Q: Which surface of the target, a bacterial DUF4911 domain-containing protein, does this 93-residue minibinder cover?

The target sequence: MKFLTTFKISKGFDGWLQLIDDLQPYMDKYGYKMLFASTNDDETVVYDLGEANDPDMAMKMLSEPDVINMRKEAGVDLESQEVLSTISKHKIW

The starting binder: SEKAERVRKAVEEYFRKVKERLKEEVKKLNDDQIRIYVKLQISWFKAFLRHVMGPGGSEEVFQATLRDFIRLVTAIADEQMRENAKRRGLKNN

A: It covers a patch of helices and the strands beside them. The binder's first helix lies along the target from Asp56 to Pro65, while its second reaches across target Met59, Leu78, Phe3 and Val83. All structures and outcomes here are predictions, with no measured affinities behind them.

Q: Taking the best design so far as the baseline each time, what does Trp44Tyr in the second helix do?

A: It comes out ahead in the prediction and becomes the baseline. The tryptophan rests against target Phe3, Pro55, Ala58, Met59 and Val83. Tyrosine gives up Pro55 and Ala58, keeps the others and adds Leu62, while binder Tyr37 gains a hydrogen bond to the target's Met59 backbone. The smaller ring may settle more comfortably into this hydrophobic patch.

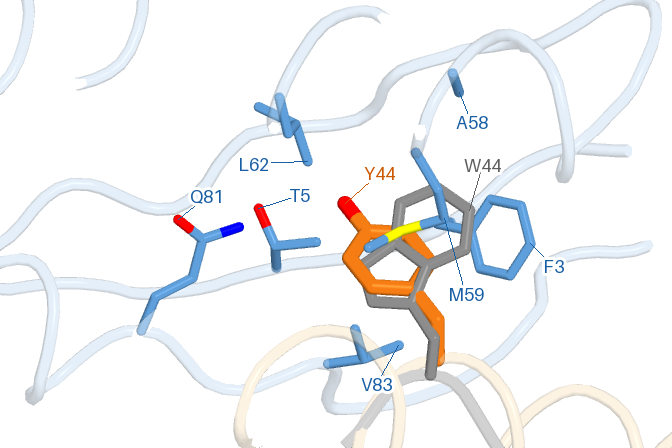
Trp44Tyr, with the old side chain gray, the new one orange, and target residues including Phe3, Met59, Leu62 and Val83 blue. In every panel, a dashed line is a polar contact in that particular model; the text counts only contacts that most of the models share.

Q: What about Glu25Ala, in the first helix?

A: That variant falls behind. Glutamate lies against target Lys60 and Ser63, whereas alanine only grazes Ser63. Binder Lys28 gains a salt bridge to target Glu64, but this apparently cannot make up for losing a longer, acidic side chain beside the target's lysine.

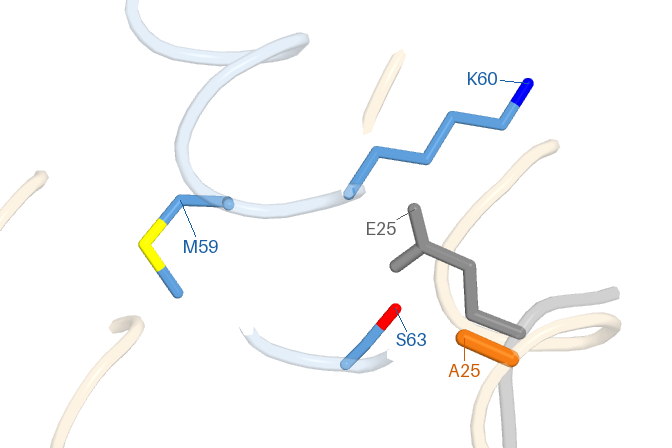
Glu25Ala beside target Met59, Lys60 and Ser63.

Q: How do Tyr44Glu and Ala47Ser fare together in the second helix?

A: They come out far behind. In the baseline, Tyr44 fills the hydrophobic patch and Ala47 sits on target Val83. The variant cannot be placed reliably on the target, so there are no new contacts to read. Burying a charge and a hydroxyl on a greasy surface is probably costly, though neither mutation can be blamed alone.

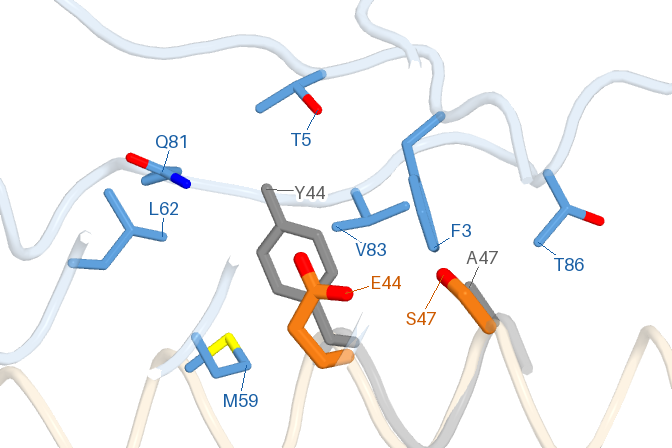
Tyr44Glu and Ala47Ser with target Phe3, Met59, Leu62 and Val83.

Q: And Leu40Phe, on the same helix?

A: The prediction puts it ahead, and it is carried forward. Leucine contacts target Gln81; phenylalanine keeps that contact and also reaches Leu62 and Leu78. The broader ring seems to fill hydrophobic space that leucine leaves open.

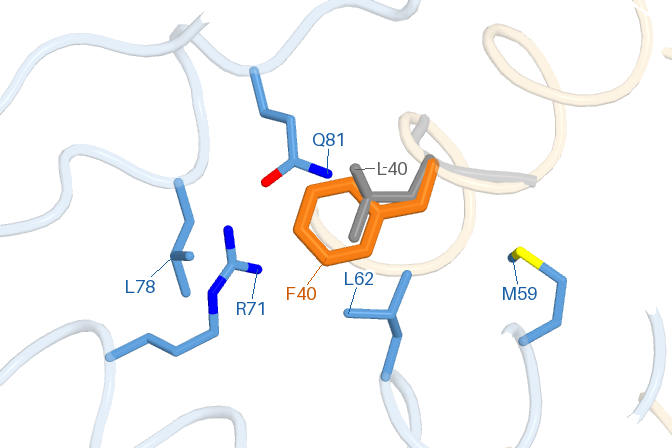
Leu40Phe among target Leu62, Leu78 and Gln81.

Q: What happens next door with Gln41Lys?

A: It ends up behind. Like glutamine, lysine touches target Met59, and it adds a salt bridge to Asp56. However, binder Glu25 loses contact with target Ser63, and the hydrogen bonds from binder Gln33 to target Asn69 and from binder Tyr37 to the Met59 backbone disappear. The new charge pair may come at the expense of the fit elsewhere.

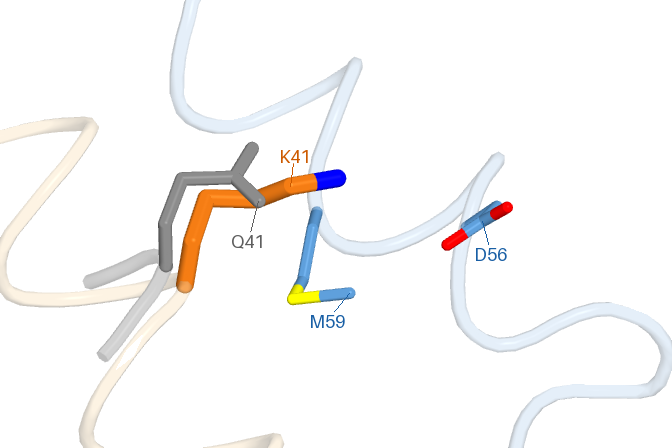
Gln41Lys with target Asp56 and Met59.

Q: How does Glu25Lys compare with the baseline?

A: It lands far behind. Lysine preserves the contact with target Ser63 and even forms a salt bridge with Glu64. But binder Arg21 now sits close to the like charge of target Lys60, and binder Tyr37 loses its hydrogen bond to target Met59 and its contact with Leu62. Together with the alanine result, this suggests that an acid here helps balance the nearby positive charges.

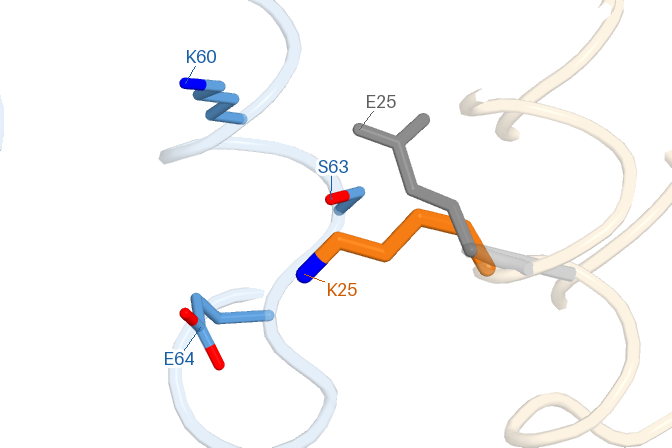
Glu25Lys near target Lys60, Ser63 and Glu64.

Q: What does Lys17Leu do, earlier in the first helix?

A: This one comes out behind. Both side chains only brush target Asp56, and binder Glu25 gains a hydrogen bond to target Ser63, so the contacts do not explain the result. Losing a longer-range attraction to the aspartate is one possibility.

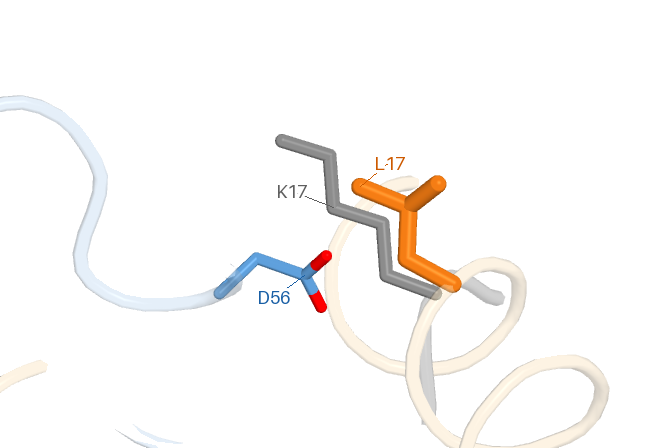
Lys17Leu and target Asp56.

Q: And Ala47Leu in the second helix?

A: The prediction leaves it far behind. Alanine fits against target Val83, but with leucine no dependable bound arrangement emerges. The helix probably passes too close to the target's strand here to admit a larger side chain, even a hydrophobic one.

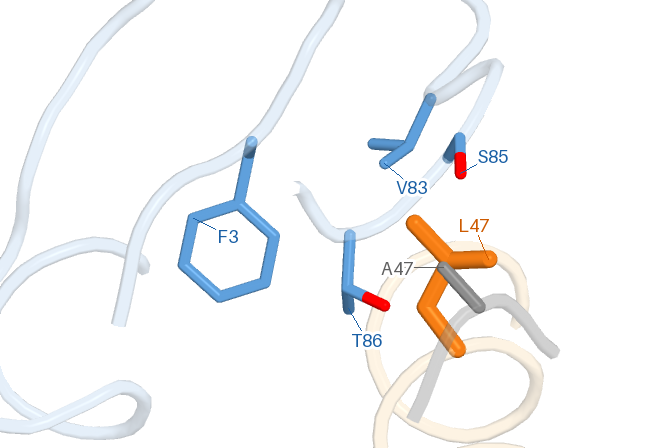
Ala47Leu with target Phe3, Val83, Ser85 and Thr86.

Q: What about His51Leu, a turn further along?

A: It comes out about level, so histidine stays. Either residue leans on target Thr86, and a greasier side chain brings no evident benefit beside that threonine.

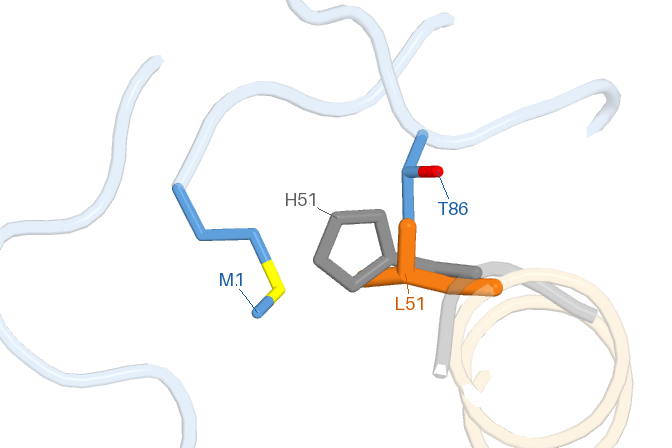
His51Leu beside target Met1 and Thr86.

Q: How does Gln33Asp fare, near the start of that helix?

A: It moves ahead and joins the baseline. Glutamine touches target Ile68 and hydrogen-bonds to Asn69. Aspartate keeps Ile68 and trades the hydrogen bond for a salt bridge with Lys72, a charge pairing that plausibly explains the gain. Elsewhere, binder Tyr44 gains a hydrogen bond to target Gln81 and binder Phe48 meets target Met1, although binder Leu29 leaves target Pro65.

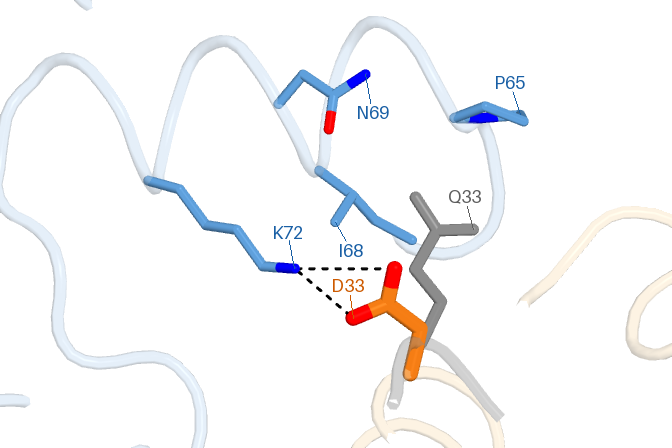
Gln33Asp with target Ile68, Asn69 and Lys72.

Q: What comes of Gln41Glu?

A: The prediction is essentially unchanged, and glutamine is kept. Both residues lie against target Met59. Binder Glu25 gains a hydrogen bond to target Ser63, while the new links to target Gln81 and Met1 are lost, so these shifts may offset one another.

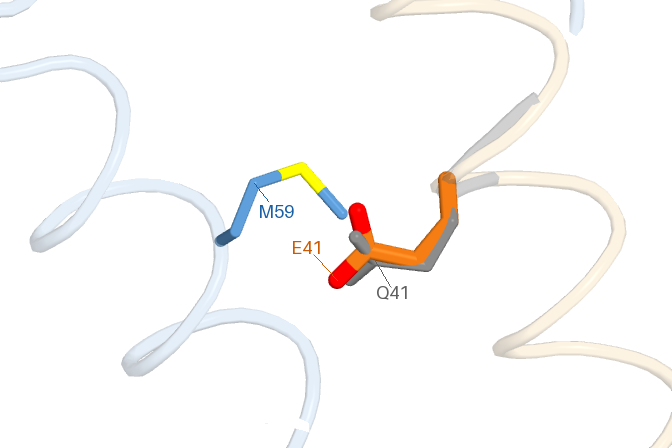
Gln41Glu next to target Met59.

Q: And His51Tyr?

A: It roughly ties with the baseline and is not adopted. Tyrosine retains histidine's contact with target Thr86 and extends to Met1. Touching more of the target does not necessarily improve predicted binding.

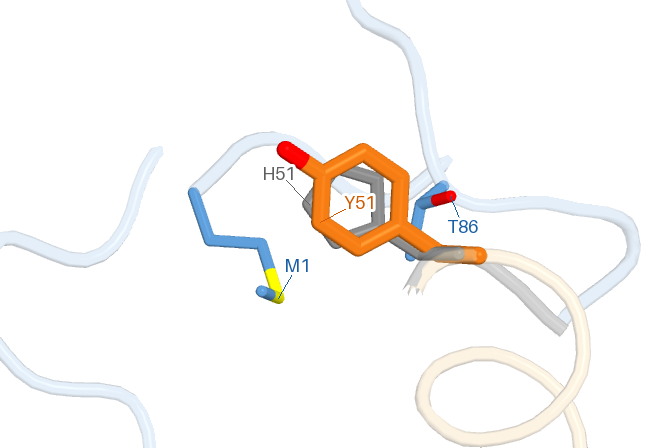
His51Tyr with target Met1 and Thr86.

Q: Back in the first helix, what does Arg21Lys do?

A: It also finishes about even, so arginine remains. Arginine stretches along target Asp56, Met59 and Lys60, forming a salt bridge with Asp56. Lysine contacts only Asp56 but preserves the bridge, which suggests that the charge matters more than arginine's wider reach.

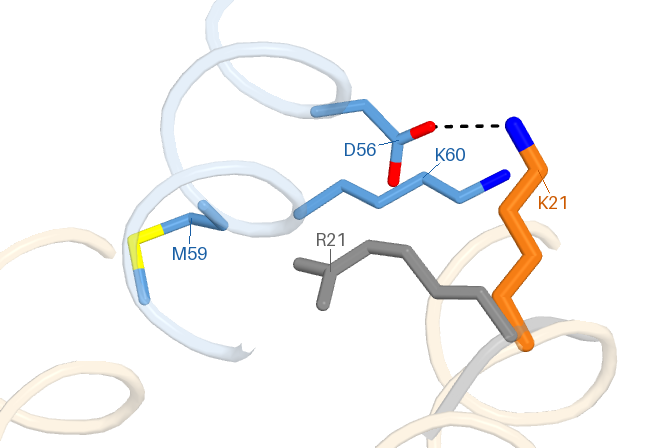
Arg21Lys facing target Asp56, Met59 and Lys60.

Q: What about Arg21Tyr with Phe40Gly, one mutation in each helix?

A: The pair falls far behind. Tyrosine loses the salt bridge and hardly reaches target Asp56. Glycine gives up the ring's contacts with target Leu62, Leu78 and Gln81, merely skimming Met59, and binder Tyr44 loses its hold on Leu62 and Gln81. Both the missing charge and the emptied space could contribute, but their shares cannot be separated.

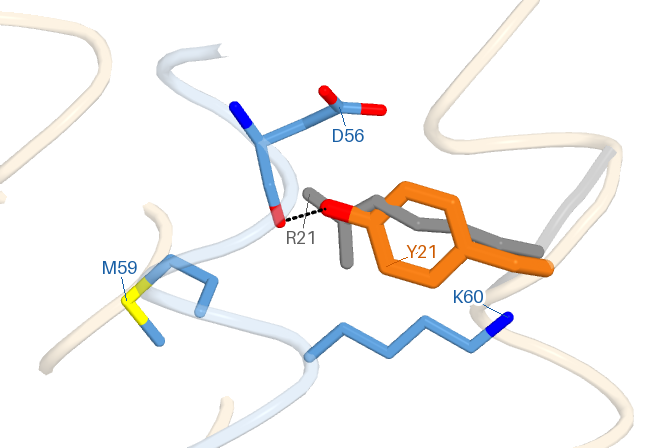
Arg21Tyr with target Asp56, Met59 and Lys60.

Q: How does Lys28Trp do, at the end of the first helix?

A: It comes out behind. Lysine makes only glancing contact with target Ser63, Glu64 and Pro65, and tryptophan only with Pro65. Such faint contacts explain little, though a large ring with almost nothing to bury against may suit this edge less well than a lysine near Glu64.

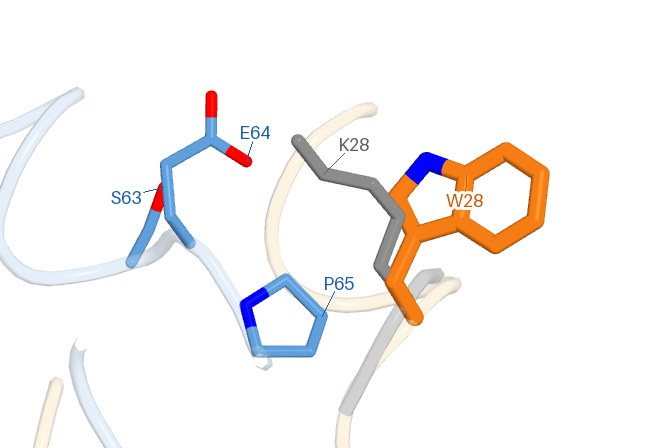
Lys28Trp near target Ser63, Glu64 and Pro65.

Q: What happens with Tyr37Val and His51Lys, both in the second helix?

A: Together they come out ahead, and both enter the baseline. Tyr37 contacts target Met59, Leu62 and Ser63 and hydrogen-bonds to the Met59 backbone; valine keeps only Ser63. Lys51 adds target Met1 to histidine's contact with Thr86. Binder Glu25 and Leu29 regain, respectively, a hydrogen bond to target Ser63 and contact with target Pro65, while binder Arg21 leaves target Met59. The binder may be settling a little differently, but neither mutation appears alone, so the credit belongs to the pair.

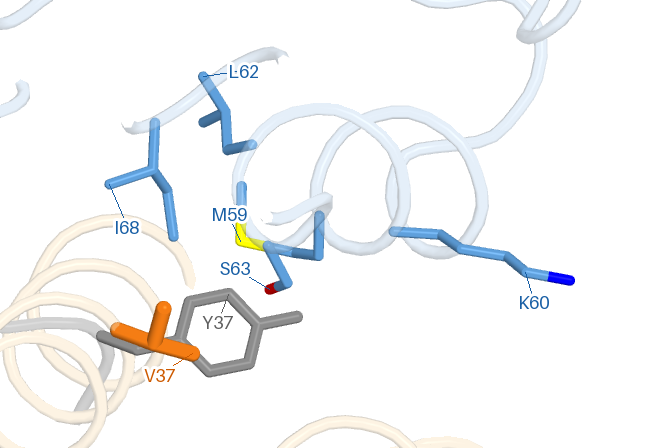
Tyr37Val with target Met59, Leu62 and Ser63.

Q: And Gln41Glu on this baseline?

A: Again it is about level, and glutamine stays. The contact with target Met59 persists. Binder Arg21 gains a hydrogen bond to the target's Asp56 backbone, while binder Tyr44 loses its bond to target Gln81. An acid shaped like glutamine seems to be tolerated in both settings.

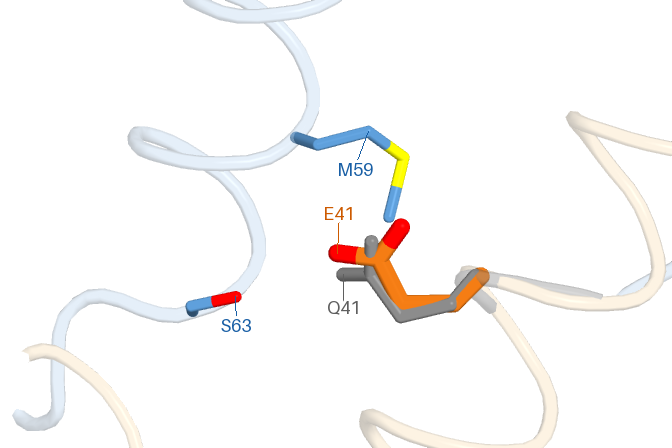
Gln41Glu with target Met59 and Ser63.

Q: Which design stands highest overall?

A: The one carrying Gln33Asp, Tyr37Val, Leu40Phe, Trp44Tyr and His51Lys. It comes out far ahead of the start in the prediction, with a confidently modelled interface.

Its sequence: SEKAERVRKAVEEYFRKVKERLKEEVKKLNDDDIRIVVKFQISYFKAFLRKVMGPGGSEEVFQATLRDFIRLVTAIADEQMRENAKRRGLKNN

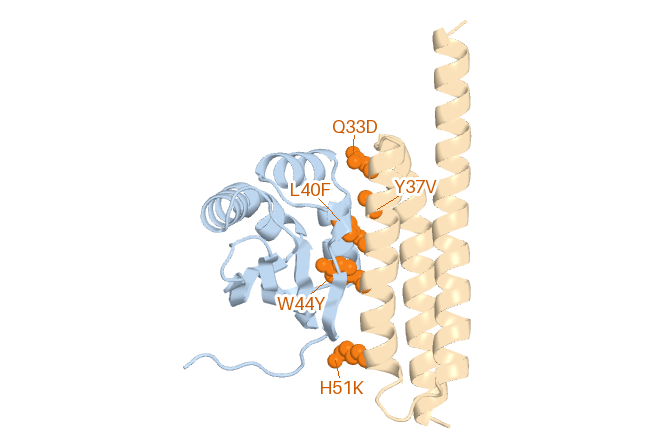
The whole final complex, with the target pale blue, the binder pale orange and the side chains that differ from the start as orange spheres.

Q: So what does this target want from a binder?

A: The predictions favor an aromatic core on the binder's second helix: Phe40 against target Leu62, Leu78 and Gln81, and Tyr44 against target Phe3, Met59, Leu62 and Val83. Next to it, they favor keeping binder position 47 small, with alanine on target Val83.

Around that core, they favor complementary charges: binder Asp33 for target Lys72, binder Glu25 near target Lys60 and Ser63, and binder Lys17 plus arginine or lysine at position 21 toward target Asp56. Binder Val37 and Lys51 are favored as a pair. Position 51 otherwise tolerates varied side chains, and position 41 accepts glutamine or glutamate.

In the binder, the predictions argue against bulk at 47, lysine at 25 or 41, alanine at 25, and hydrophobic replacements at the lightly engaged positions 17 and 28. They also strongly disfavor the paired mutations that make the core polar, or that hollow it out while removing the salt bridge to target Asp56.